The binder covers a patch of CutA, a divalent-cation tolerance protein from a Candidatus Aenigmatarchaeota archaeon, where strands bearing aromatic and polar side chains lie beside exposed loops. All structures here are computed, and each outcome comes from comparing predicted interfaces rather than from measurement.

Target: MPKMLMVYITFPSKKDAEKIAKMLIERKIAACCNIFSIKSLYWWGGKIENTKEVVMIVKTLKSKANNLINFIKNNHPYTVPFIGVINVEVNKEYFKWAKNTLK

Starting binder: GEEEEVLRRLPPEPVRARARREAEEGELPPVLAYQVMRVADRLERGDSPAAILADLSPEQRRAVARYARRAMRKIYGQ

Structure prediction before any mutation:
Amino acid sequence: MPKMLMVYITFPSKKDAEKIAKMLIERKIAACCNIFSIKSLYWWGGKIENTKEVVMIVKTLKSKANNLINFIKNNHPYTVPFIGVINVEVNKEYFKWAKNTLK
Amino acid sequence: GEEEEVLRRLPPEPVRARARREAEEGELPPVLAYQVMRVADRLERGDSPAAILADLSPEQRRAVARYARRAMRKIYGQ
């Protein structure tokens, strides 16, 4: 099975995520962006805090990884965004579509 | 309330600069740093503390206020 990347990125709002997703698609850096709301729990100041965030999962080719990471670093509203790269095996038909769309 | 009074006393530029530095150094969660810096930006624009807090959840208000109190203690020296 061919391999692609799923890149997990958190944002402070859906509006921020959607703006960045559109730019990634227009620049042929992302084949598709999935966007959904989450609750984040984390330690701060001796307490577990919680907040609303948004996840964007970018589905793309390995060849786009550097452009994607650099674009996010330069355009993300956080000072230090989380960017998690995951290798996935995908069905050949989806891979073919992704390759064609990212030309 | 108490959170509103914290924002009234918040010095925007020093607090924003501290939050940025602490995020860069791995001391402050990125989402909290963002919220603090956004609050500072809005205060510099002249938005009222009440208007800023209205756009935050109760959890975000508490986290931002707790951070701001700690930051102000460090900035003012106790």

Substitutions are always in the binder, and target residues are labelled as such. Each design is built on and compared with the incumbent, the best design so far.

## Design 1

What follows from L28I + P30E, in a loop and the adjoining helix 3?

Result: The pair is predicted to impair binding severely, leaving no reliable placement for the binder. L28 lay against target W44, and P30 against target Y78 and V80. A charged glutamate plausibly suits that hydrophobic spot poorly, though neither substitution is tested alone.

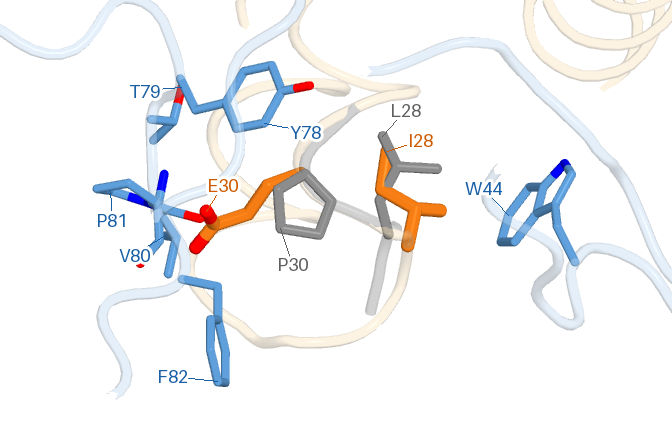
P30E and L28I overlaid on the earlier pose near target W44, Y78 and V80, with old side chains gray, new ones orange and target residues blue. Each close-up shows one of several predicted models, with close polar atoms joined by dashes; the description keeps to bonds found in a majority of the models.

## Design 2

How does V31L + R70K, in helices 3 and 5, compare?

Result: It comes out far behind in the prediction, with no dependable pose. V31 nestled among target Y42, T51, E53 and Y78, whereas R70 only grazed target W44 and G45. The longer leucine may not fit that enclosed site.

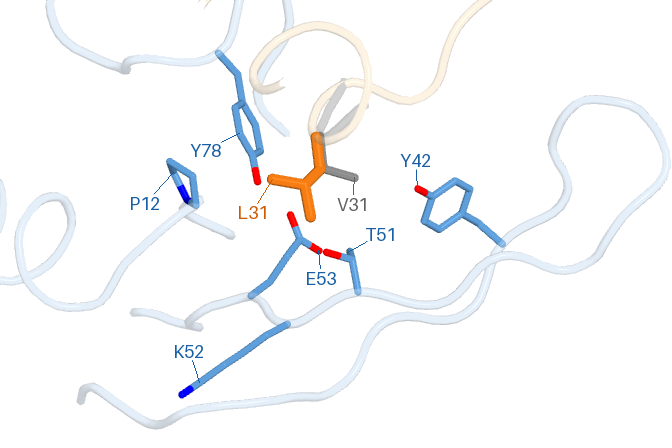
V31L overlaid on the earlier pose among target Y42, T51, E53 and Y78.

## Design 3

What does V31P + A63Q do in the same helices?

Result: This is predicted to improve binding and becomes the incumbent. Compact P31 keeps target Y42, T51 and E53 but leaves Y78. Where A63 hardly reached target E49, Q63 hydrogen-bonds to it and to the target N50 backbone. Those bonds may outweigh the ones binder Q35 and Q60 lose to target T51, but the credit cannot be divided.

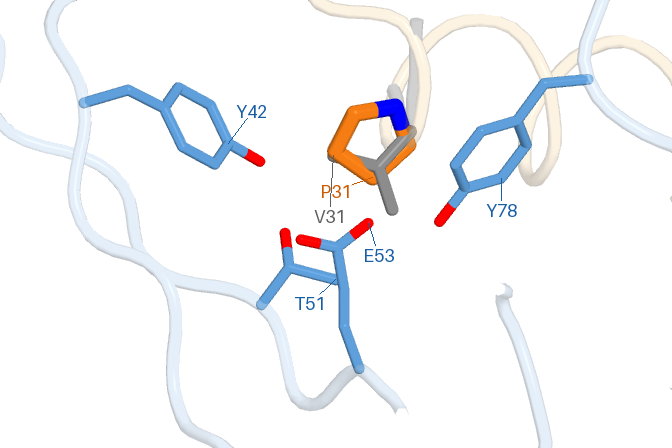
V31P beside target Y42, T51, E53 and Y78.

## Design 4

What is the effect of A23L + L32A + E59L + R62W, across helices 2, 3 and 5?

Result: Predicted binding is greatly impaired, and the placement is uncertain. A23 touched target T79, L32 covered target W44, E59 skimmed target N50, and R62 sat near the like charge of target K47. Stripping cover from the tryptophan or crowding the threonine could each be responsible.

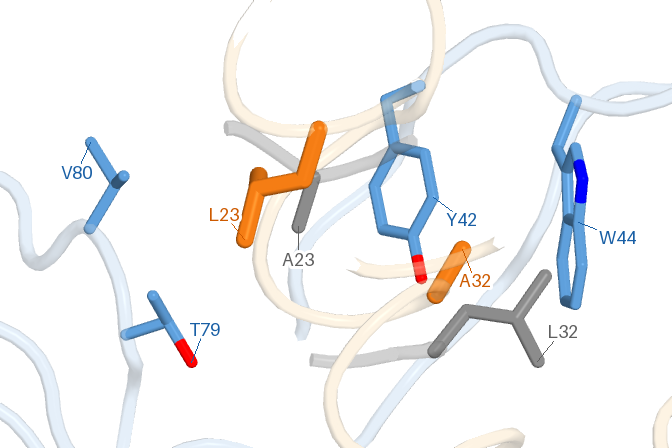
A23L and L32A near target Y42, W44, T79 and V80.

## Design 5

How does A23K + E59D, in helices 2 and 5, fare?

Result: The prediction puts it far behind, without a trustworthy pose. Shortening E59 alters only a faint contact with target N50, so suspicion falls on the long lysine replacing alanine beside target T79.

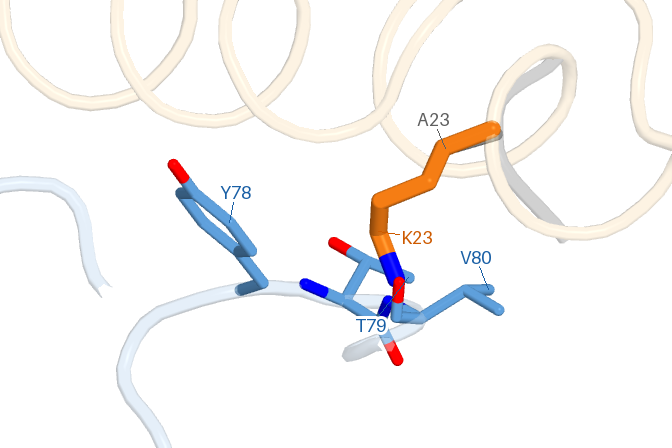
A23K overlaid on the earlier pose near target Y78, T79 and V80.

## Design 6

What happens with R66G + R70A in helix 5?

Result: The design comes out behind in the prediction. R66 lay along target W44, G45 and K47, hydrogen-bonded to the G45 backbone and formed a salt bridge with target E49. R70 also met target W44. Neither small replacement keeps a steady contact, and binder Y67 loses the tryptophan too, suggesting that reach matters here.

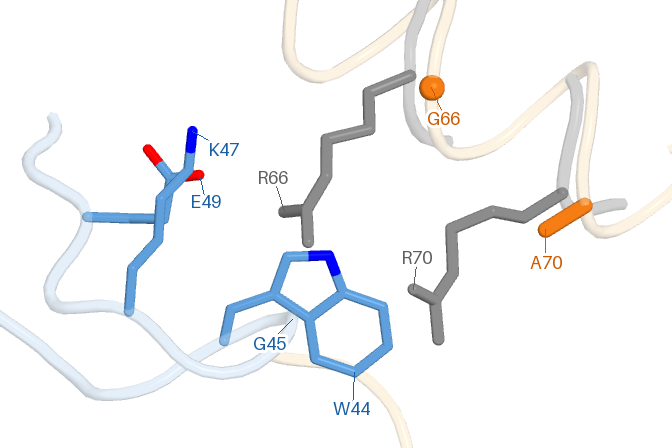
R66G and R70A facing target W44, G45, K47 and E49.

## Design 7

Where does E24A + Y67W, in helices 2 and 5, leave the binder?

Result: Binding is predicted to be impaired. E24 rested on target T79, but alanine merely brushes T79 and V80. W67 meets target W44 as tyrosine did. Binder P31 and L32 gain aromatic contacts while Q63 fits less closely against target E49, so the cause is unclear.

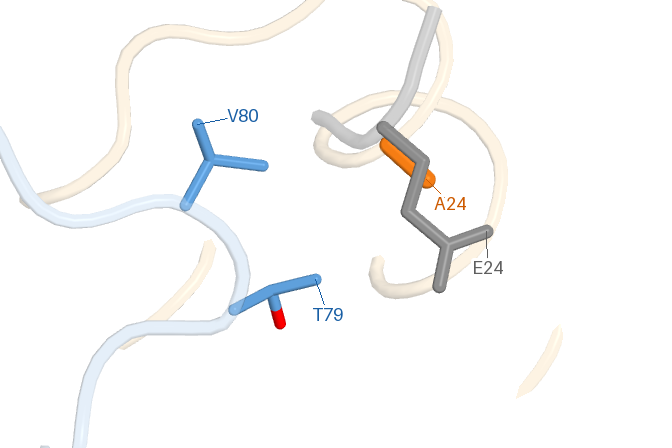
E24A beside target T79 and V80.

## Design 8

What comes of E27S + Q63R, in the loop and helix 5?

Result: This pair falls behind in the prediction. Position 27 only grazes target W44 either way. R63 keeps the bond to the target N50 backbone, but trades glutamine's hydrogen bond and snug fit with target E49 for a salt bridge. Fit may matter more than complementary charge here.

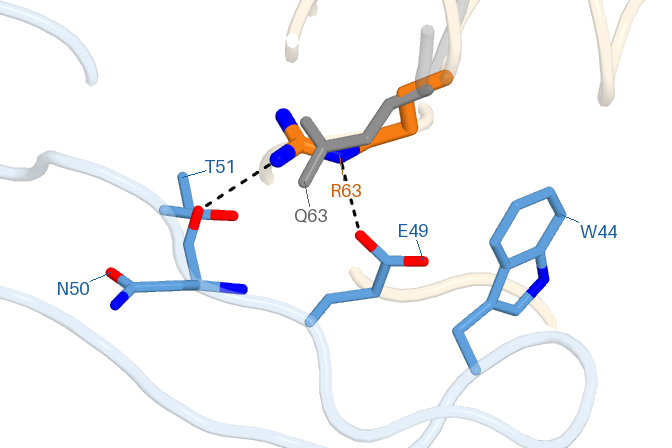
Q63R among target W44, E49, N50 and T51.

## Design 9

How does L28I + L32K + E59Q + R66H, spanning the loop and helices 3 and 5, perform?

Result: It is predicted to impair binding. I28 and K32 retain target W44, K32 adds target Y42 and E49, and Q59 hydrogen-bonds to E49. However, H66 loses arginine's contacts, binder R70 leaves target W44, and Q63 releases the target N50 backbone. As in design 6, losing R66 is a plausible cost.

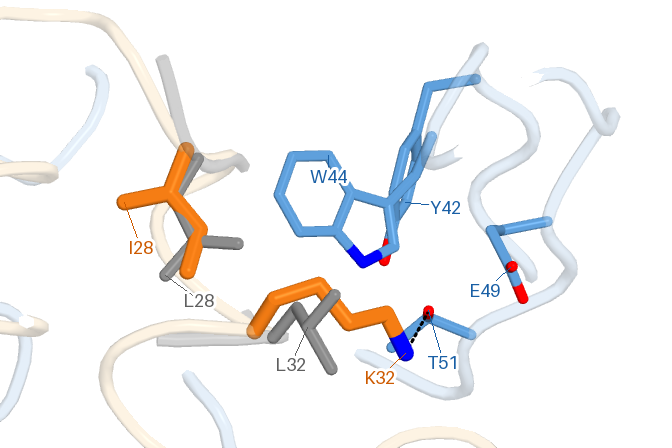
L32K and L28I near target Y42, W44, E49 and T51.

## Design 10

What changes with Q35H + S57T, in helix 3 and a later loop?

Result: The design comes out ahead in the prediction and takes over as incumbent. Neither old residue held a steady contact. Now H35 brushes target T51, and T57 leans on target K52, perhaps helped by its extra methyl group. Binder E59, Q60 and Q63 gain contacts with target N50, T51 and Y42 respectively. These apparently offset P31 leaving target Y42, and Q63 and R66 losing their bonds to target E49.

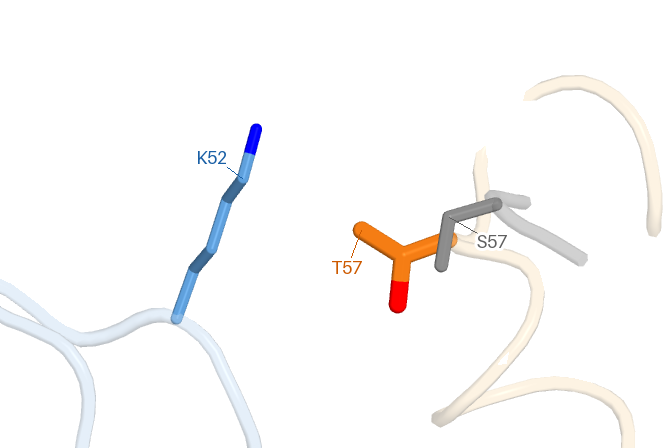
S57T beside target K52.

## Design 11

What does P31K + Y34L do within helix 3?

Result: A large impairment of binding is predicted, with no credible pose. P31 sat against target T51 and E53, and Y34 against target P12, P77 and Y78. Lysine may be too long for its site, while leucine lacks a flat ring to lay against the prolines.

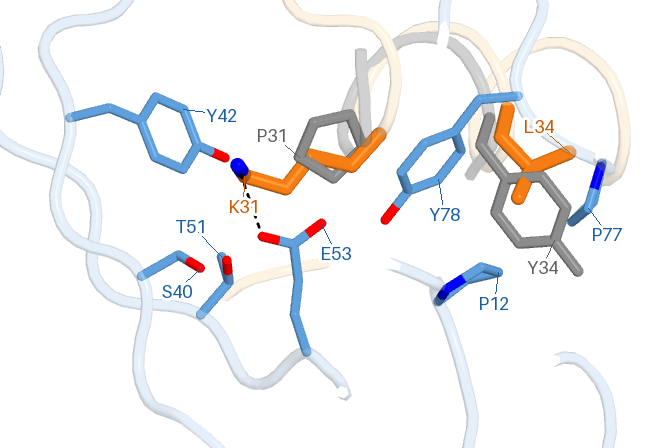
P31K and Y34L near target P12, T51, E53, P77 and Y78.

## Design 12

And what of E24R + Y34L, in helices 2 and 3?

Result: It lands far behind in the prediction. R24 still meets target T79, and L34 keeps tyrosine's partners, so these contacts do not explain the drop. Elsewhere, bonds to target E49 return, but binder P31, T57 and E59 lose target E53, K52 and N50 respectively.

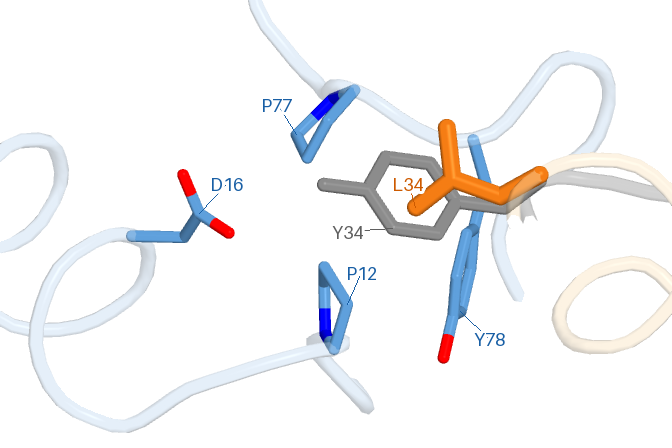
Y34L near target P12, D16, P77 and Y78.

## Design 13

How does R20K + E24R + M37E + Q60E, across helices 2, 3 and 5, compare?

Result: Predicted binding improves, making this the incumbent. K20 and R24 meet target T79 much as their predecessors did, while E37 turns methionine's faint touch into a hydrogen bond. E60 keeps the bond to target T51, settles against it and also bonds to the target K52 backbone. Binder H35 now bonds to target T51, though P30 leaves target Y78. Carboxylates accepting hydrogen bonds may explain the gain. Since E24R appears here too, Y34L is the likelier liability in design 12.

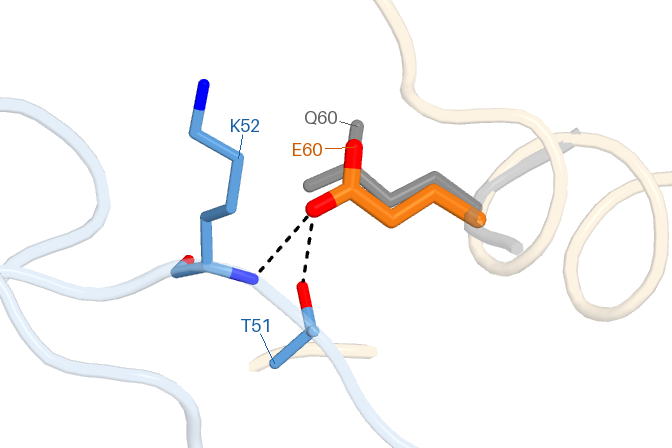
Q60E beside target T51 and K52.

## Design 14

What follows from Y34F + E37H + E60W + Y67M, in helices 3 and 5?

Result: The prediction places it far behind and finds no reliable pose. The substitutions remove the glutamates bonded to target T79, T51 and K52, the Y34 hydroxyl, and the ring that lay against target W44. No single loss can be blamed.

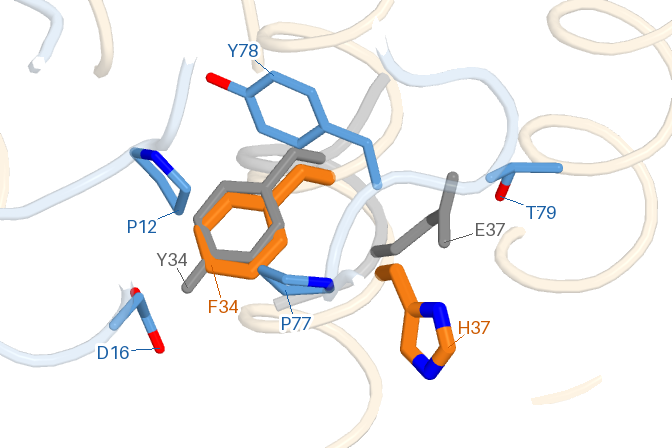
Y34F and E37H near target P12, P77, Y78 and T79.

## Design 15

What is the effect of L28S + P31V, in the loop and helix 3?

Result: Binding is predicted to be heavily impaired. Small, polar S28 scarcely reaches target W44, which leucine covered. V31 regains target Y42 and Y78, and bonds to target E49 return, but binder H35, E59 and E60 lose contacts along target N50 to K52. Uncovering the tryptophan and shifting the binder could both contribute.

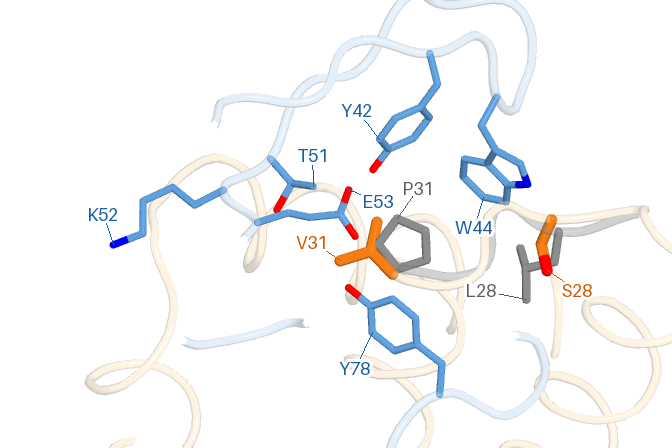
P31V and L28S near target Y42, W44, T51, E53 and Y78.

## Design 16

How does A23F + Y34F, in helices 2 and 3, fare?

Result: It comes out far behind in the prediction, with its placement unresolved. A23 lightly touched target T79 and V80, where phenylalanine may be too bulky. F34 keeps the ring that met target P12, P77 and Y78 but lacks the hydroxyl, whose importance is never tested alone.

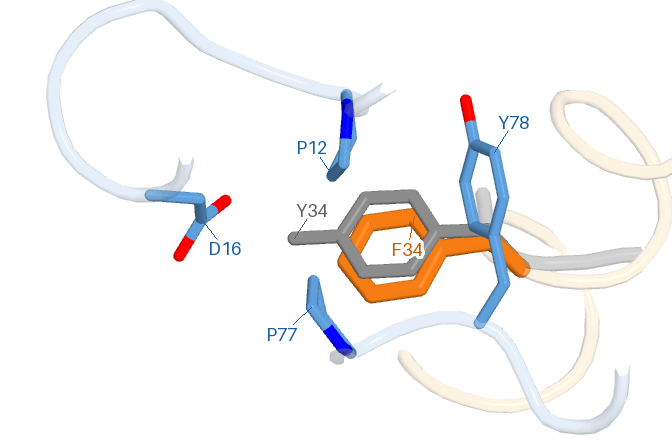
Y34F near target P12, D16, P77 and Y78.

## What this target wants

Design 13 is best overall and comes out far ahead of the start, with a confidently predicted interface. It carries R20K + E24R + V31P + Q35H + M37E + S57T + Q60E + A63Q.

Final binder: GEEEEVLRRLPPEPVRARAKREAREGELPPPLAYHVERVADRLERGDSPAAILADLTPEERRQVARYARRAMRKIYGQ

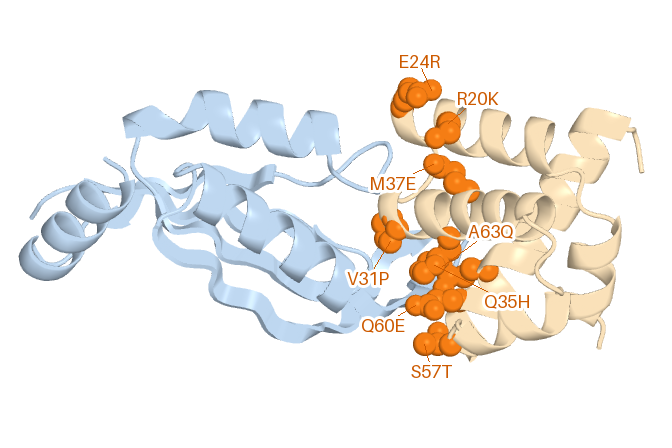
The final complex, with the target pale blue, the binder pale orange and side chains that differ from the start as orange spheres.

The predictions favor covering target W44 with hydrophobic L28, P29 and L32, aromatic Y67 and the long R66. They favor compact prolines at binder positions 30 and 31, against target V80 and target T51 and E53 respectively, and tyrosine at 34 against target P12, P77 and Y78.

Around this core they favor hydrogen-bonding side chains: H35, E60 and Q63 along the target strand around T51, and E37 at target T79, with T57 resting on target K52.

The substitutions to avoid, inferred from combinations, appear to be bulk at 23 or 31, charge at 30, small residues at 28 or 32, arginine at 63, and any of the tested replacements for Y34 or R66.